# An antibody Fv against an XRE family transcriptional regulator

The starting design is an antibody Fv that lies across helices and loops of an XRE family transcriptional regulator from Paenibacillus. All structures and binding effects described here come from prediction, not from laboratory measurement.

Target sequence: MDLHPGEIMKLCRIRKKLSQEKLAIDINEIYLAQLTYQMQISRIEAGIEEPNEQLKSAIERALGRLIWTQNNKEA

Starting design: VH: QVQLVQSGGGLVKPGGSLRLSCAASGFTFDDSKMSWIRQAPGKGLEWVSDIIIRTGWIEYADFVKGRLTISRDNVKNSMYLHMNSLRVEDTAVYYCARRSKQSDVWGQGTLVTVSA VL: EIVMTQSPGTLSLSPGETATLSCRASQMINDMLLAWYQQRRGQAPRLLIYGLSNRATDTPDRFRGSGSGTDFILTISRLEPEDFAVYYCQYSYDRPTTFGQGTKLEIK

Co-folded model of the target and the binder:
Amino acid sequence: MDLHPGEIMKLCRIRKKLSQEKLAIDINEIYLAQLTYQMQISRIEAGIEEPNEQLKSAIERALGRLIWTQNNKEA
Amino acid sequence: QVQLVQSGGGLVKPGGSLRLSCAASGFTFDDSKMSWIRQAPGKGLEWVSDIIIRTGWIEYADFVKGRLTISRDNVKNSMYLHMNSLRVEDTAVYYCARRSKQSDVWGQGTLVTVSA
Amino acid sequence: EIVMTQSPGTLSLSPGETATLSCRASQMINDMLLAWYQQRRGQAPRLLIYGLSNRATDTPDRFRGSGSGTDFILTISRLEPEDFAVYYCQYSYDRPTTFGQGTKLEIK
């Protein structure tokens, strides 16, 4: 049974020892923008919110793993 | 003190190779997105490559794929631009940068000249 | 591919005047990803404005970014001698990162 993208995202984040807040900070620094915030990361991981395409790509780069593609492999 | 110190560069013939170095100090290297940005003489800024230091995720501009490669050494807090199969149009000042809302840091620039 | 086109190429003004620098995207962009850079002669660039309108550290309040959709403006009020430089807009989407070609602000 395949994990939901939010569950994969959470596992990747925890294995890198990043808090939800730190991940949001890292994403925002990568893009020089306020693309996300801690509560949005929480809702996405819980499966409550679907991120837009820009945020999907930003999360994948920040965690170093493809999550919302057919190949859920680390880059 | 926050700084990026560049080294390498110089004059090389077409088809030649160089390695540019960028040494970081005064900030947390592991948290950084680092960039190579170049500027041909009298021209504008052109993005070359990004690396996310924590994960090693790398992006390249389309024009440099396969010829220029980025790497890092987290022990030395350094990143590198490995330049191969150089062309005259690669002549530029190459900047390394950590672009950040809090601490925007650029190296001093390294001139690469590709000339027959 | 999104192309960022800046106008004018060169702007000639005197200290104390107000400069208006334009940046146009080839299609609608997420303006949260728009930044402006300043490059003084002989120096590396520096971040001036990020996220459309937020001043970077040490950016004087006479620098203001604005715009929406495809049209973006950097306004520099009460020009100081150190403001005569080249200005670049930048859009950072997944890839590629794109700079405009620059506007040179020169003293009249």

Numbering runs sequentially along each chain rather than following an antibody scheme. Binder residues are marked heavy or light, and all others belong to the target.

CDR-H1 and CDR-H2 form salt bridges with target K22, D26 and R61, while CDR-H3 meets E29 and L32. The light chain covers Y31, L32, L35 and Q54. Each variant is compared with the reference, the best design up to that point.

## Heavy R54A + T55G

Heavy R54 pairs with target D26 and rests on L18. Heavy T55 contacts K16, L63 and G64 and hydrogen-bonds to the R61 backbone. The variant is predicted to underperform the reference. No reliable pose emerges, plausibly because trimming both side chains strips CDR-H2 of its anchors.

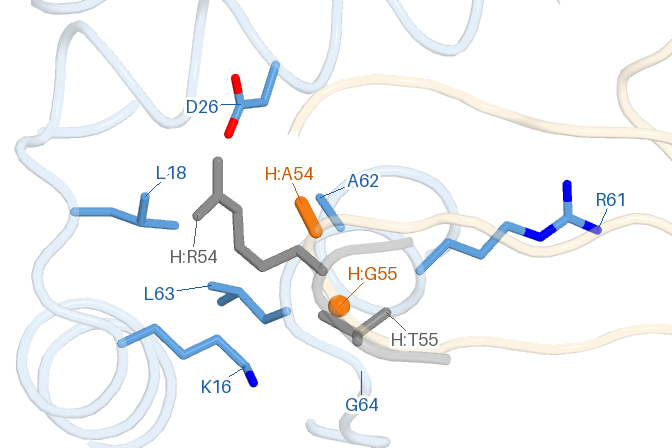
Heavy R54A + T55G near target L18, D26, R61 and G64, with old side chains gray, new ones orange and target residues blue. Only one of the repeated predictions is pictured each time, with dashes for its possible hydrogen bonds; some don't hold up in repeat predictions, and the text doesn't count them.

## Heavy S100R + light S92T

Heavy S100 hydrogen-bonds to target E29, and light S92 grazes Y31. These mutations are predicted to make a better binder, which becomes the reference. Light T92 hydrogen-bonds to the Y31 backbone, whereas heavy R100 only brushes E29 and L32. The new bond may explain the gain, though positive charge near E29 could also help.

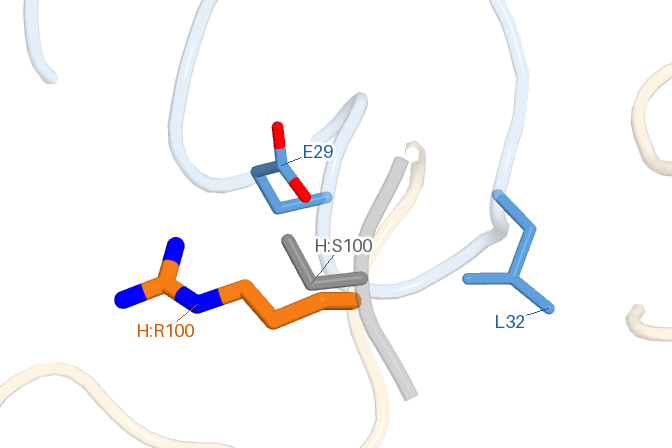
Heavy S100R beside target E29 and L32.

## Heavy R100I + light N30S

Heavy R100 skims target E29 and L32, and light N30 hydrogen-bonds to Q54. The predicted result is much poorer binding. Heavy I100 finds no lasting partner, and light S30 hardly reaches Q54. Losing both a charge near E29 and a hydrogen bond probably accounts for the drop.

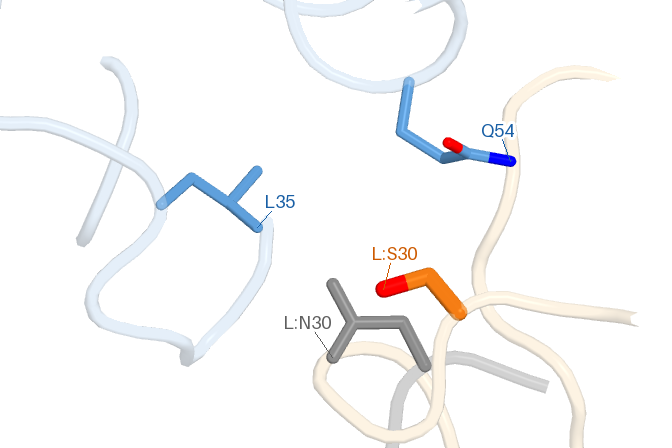
Light N30S beside target L35 and Q54.

## Heavy T55N + light Y93F

Heavy T55 lies against target K16, L63 and G64, and light Y93 against Y31, Q54 and S57. The variant's modelled grip is tighter, and it becomes the reference. Heavy N55 hydrogen-bonds to the backbone of R61 and A62, while light F93 keeps Y31 and Q54. Heavy D50 replaces heavy E59 as a salt-bridge partner of R61. An amide suits the exposed backbone at a helix end, though neither mutation is tested alone.

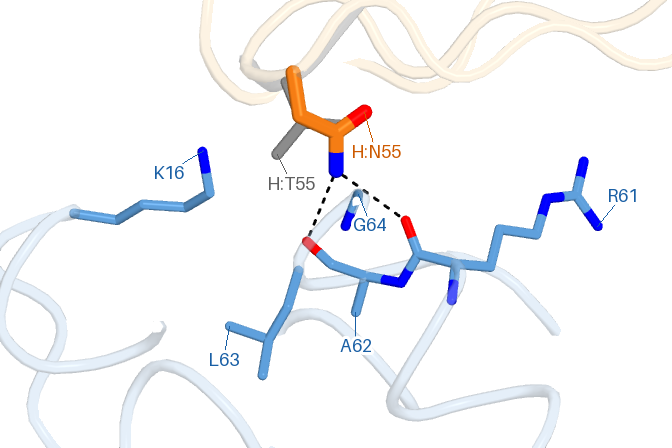
Heavy T55N among target K16, R61, A62, L63 and G64.

## Heavy D31N + light Y50G

Heavy D31 forms a salt bridge with target K22, and light Y50 leans on L32. This variant is predicted to be by far the weaker binder. Both replacements retain only glancing contact, and the bridge from heavy D50 to R61 disappears. Lost charge pairing and poorer cover for L32 are both plausible causes.

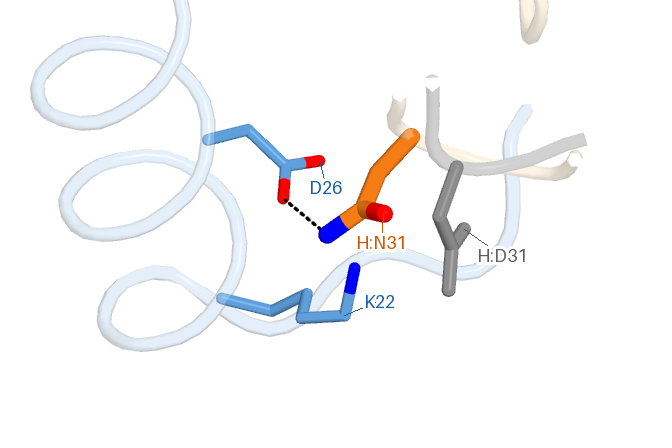
Heavy D31N beside target K22 and D26.

## Heavy E59Y + light Y50I

Heavy E59 now only grazes target R61, while light Y50 rests on L32. Applied to the reference, the pair strongly disfavors predicted binding. No dependable pose is found, so contacts cannot show whether losing the acid or introducing a branched side chain is responsible.

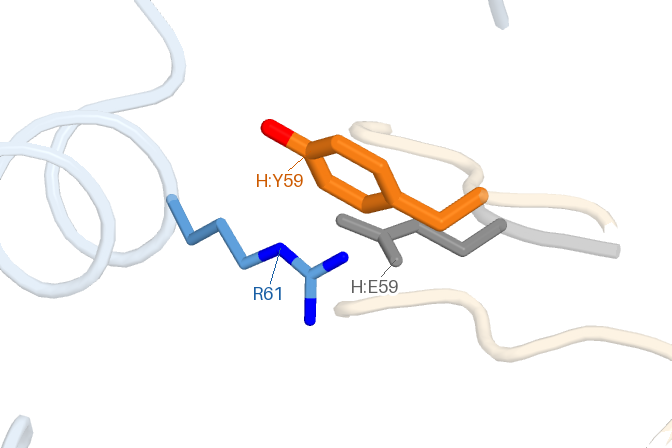
Heavy E59Y beside target R61.

## Light M32Q + L33N

Light M32 brushes target L32 and A33, and light L33 contacts Y31 and L35. The variant is predicted to roughly match the reference, which stays. Light Q32 hydrogen-bonds to the Q34 backbone and light N33 to Q54, but light Y91 and light D94 lose hydrogen bonds. The gains and losses apparently cancel.

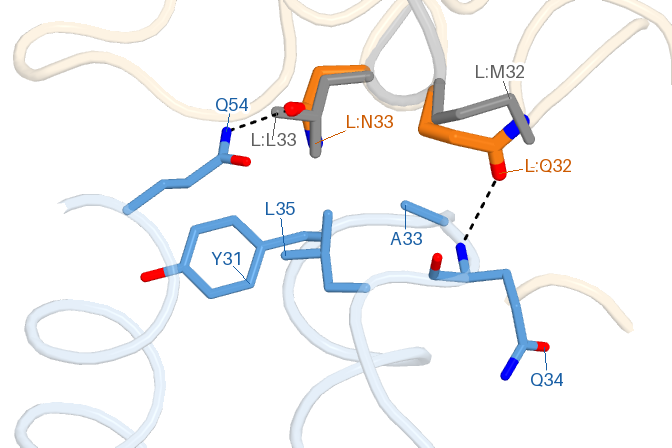
Light M32Q + L33N near target Y31, A33, Q34, L35 and Q54.

## Heavy K101R + light M32Q

Heavy K101 runs along target N28, E29, L32 and A33, while light M32 skims the last two. Predicted binding is essentially unchanged, and the reference stays. Heavy R101 adds a salt bridge with E29 and a hydrogen bond to Q34, and light Q32 remains peripheral. Losses elsewhere, including the bond from light D94 to S57, may offset these additions.

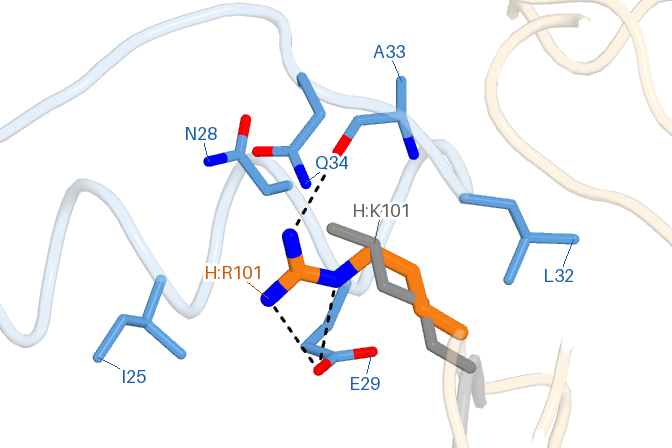
Heavy K101R near target N28, E29, L32, A33 and Q34.

## Heavy R99L + K101R

Heavy R99 makes only slight contact with target E29 and L32, and heavy K101 spans N28, E29, L32 and A33. The computed outcome is improved binding, making this the reference. Heavy L99 settles against L32, and heavy R101 again engages E29 and Q34. Since heavy K101R brought no net gain with its previous partner, the leucine-to-leucine contact is the likelier cause, although the mutations may cooperate.

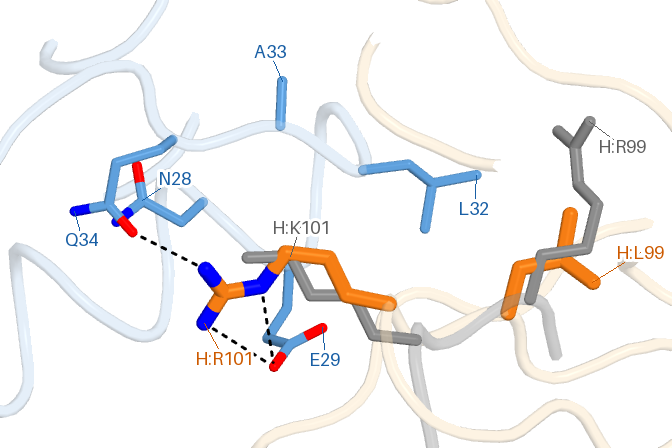
Heavy R99L + K101R near target N28, E29, L32, A33 and Q34.

## Light L33I + Y50N

Light L33 touches target L35, and light Y50 touches L32. The predicted grip is about as tight as before, so the reference stays. Light I33 reaches A33 and L35, and light N50 maintains contact with L32, while heavy R101 loses its salt bridge. An aromatic ring at light 50 thus appears dispensable in this setting.

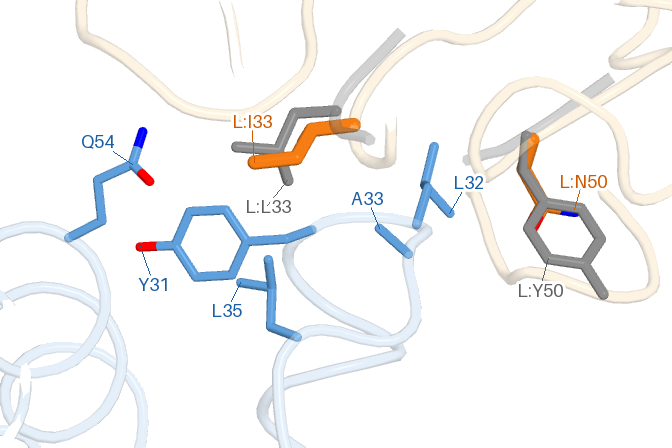
Light L33I + Y50N near target Y31, L32, A33, L35 and Q54.

## Heavy D31Y + R101L

Heavy D31 pairs with target K22, albeit near the like-charged D26. Heavy R101 bonds to E29 and Q34. The variant is predicted to be the weaker binder. Heavy Y31 has no stable contact, and heavy L101 keeps the close fit and backbone bond to E29 but loses the side-chain bonds. Shape alone seemingly cannot replace the two charges.

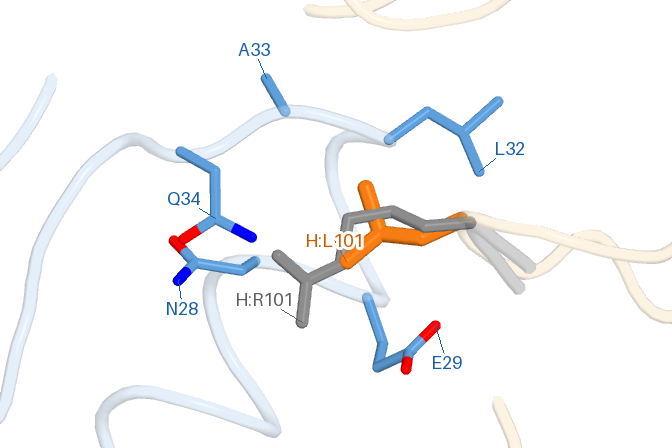
Heavy R101L near target N28, E29, L32, A33 and Q34.

## Heavy R101Y + light F93Q

Heavy R101 engages target N28, E29, L32, A33 and Q34, and light F93 lies against Y31 and Q54. The pair heavily disfavors modelled binding. Heavy Y101 touches only E29 and L32, without the former polar bonds, and light Q93 almost loses contact. The likely cost is both charge pairing and aromatic packing.

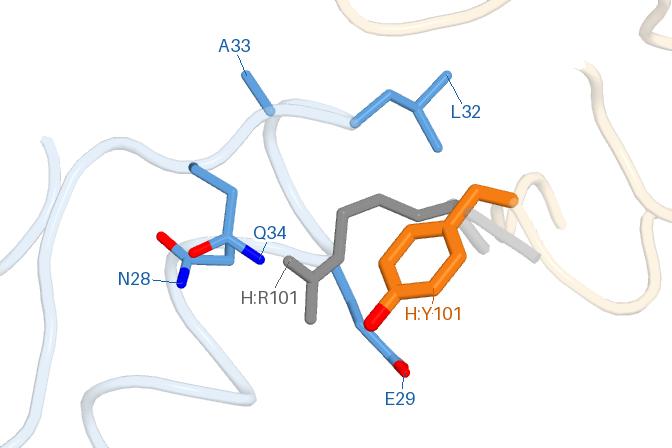
Heavy R101Y near target N28, E29, L32, A33 and Q34.

## Heavy R100K + light G51R

Heavy R100 rests against target E29, and light G51 forms a backbone-to-backbone hydrogen bond with L32. The variant is predicted to underperform the reference. Both interactions survive, and light R51 adds contact with A33 and Q34, so the contacts do not explain the decline.

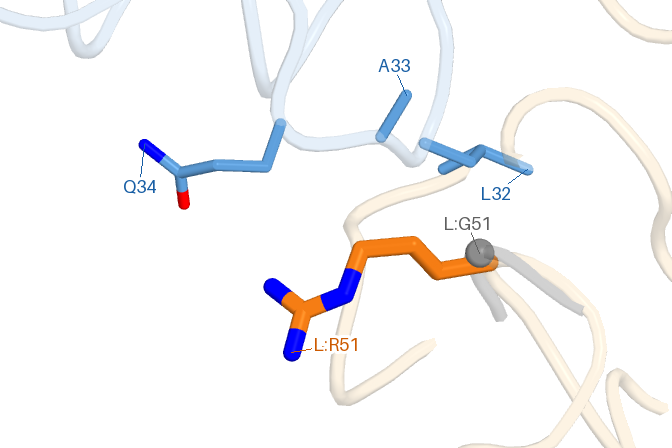
Light G51R beside target L32, A33 and Q34.

## Heavy D30S + D104A

Neither heavy D30 nor heavy D104 contacts the target consistently. Predicted binding is much the same, and the reference stays. The replacements also stay clear of the target, suggesting that these acids contribute little to recognition.

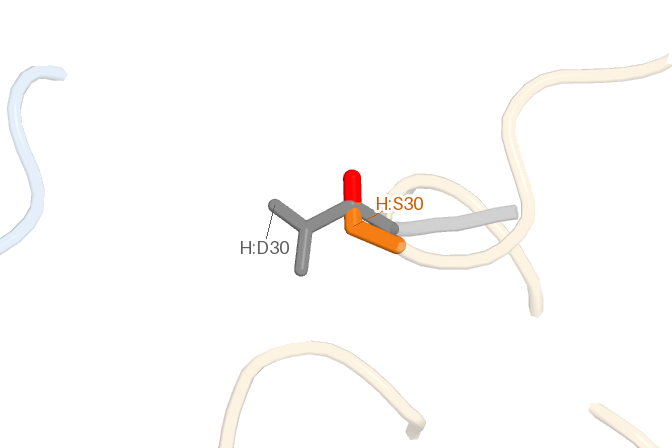
Heavy D30S, with no target residue close enough to draw.

## Heavy L99I + light Y91I

Heavy L99 sits against target L32, and light Y91 hydrogen-bonds to Q54. The expected result is binding essentially unaffected, so the reference stays. Heavy I99 preserves the hydrophobic contact, while light I91 has no persistent partner. The tyrosine's hydrogen bond therefore appears expendable.

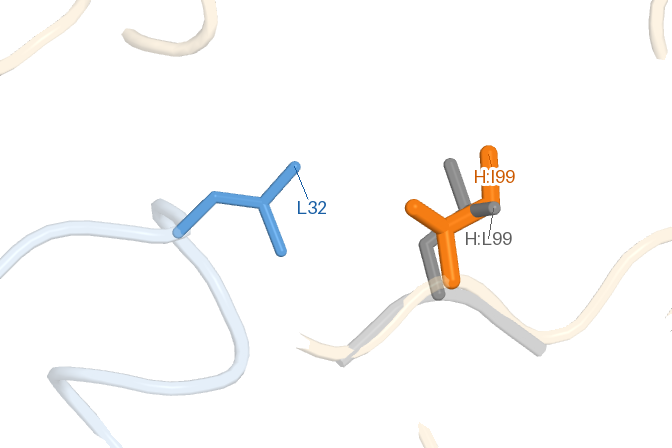
Heavy L99I beside target L32.

## The final design

The best design overall carries heavy T55N + R99L + S100R + K101R and light S92T + Y93F. It is predicted to bind far better than the starting design, with a confidently modelled interface.

Final design: VH: QVQLVQSGGGLVKPGGSLRLSCAASGFTFDDSKMSWIRQAPGKGLEWVSDIIIRNGWIEYADFVKGRLTISRDNVKNSMYLHMNSLRVEDTAVYYCARLRRQSDVWGQGTLVTVSA VL: EIVMTQSPGTLSLSPGETATLSCRASQMINDMLLAWYQQRRGQAPRLLIYGLSNRATDTPDRFRGSGSGTDFILTISRLEPEDFAVYYCQYTFDRPTTFGQGTKLEIK

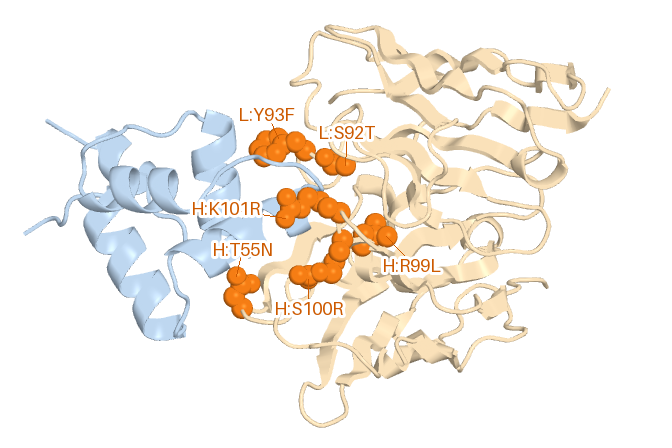
The final complex, with the target pale blue, the binder pale orange and side chains that differ from the start as orange spheres.

## What this target wants

The predictions favor nonpolar contact around target Y31 and L32: leucine or isoleucine at heavy 99 and an aromatic ring at light 93. They also favor hydrogen bonds to exposed target backbone, from threonine at light 92 to Y31 and from asparagine at heavy 55 to R61 and A62. Heavy K33, I52 and W57, never varied, supply further contact around I30 and R61.

Complementary charges surround this core. The favored arrangement places arginines at heavy 100 and 101 near E29, arginine at heavy 54 against D26, and aspartates at heavy 31 and 50 against K22 and R61. Light N30 provides an amide for Q54.

The predictions argue against uncharged residues at heavy 31, 100 or 101, trimming heavy 54 and 55 together, and tyrosine at heavy 59. Serine at light 30, glycine or isoleucine at light 50, arginine at light 51 and lysine at heavy 100 also appear only in poorer variants. Because every mutation came with a partner, these preferences for individual positions remain inferences.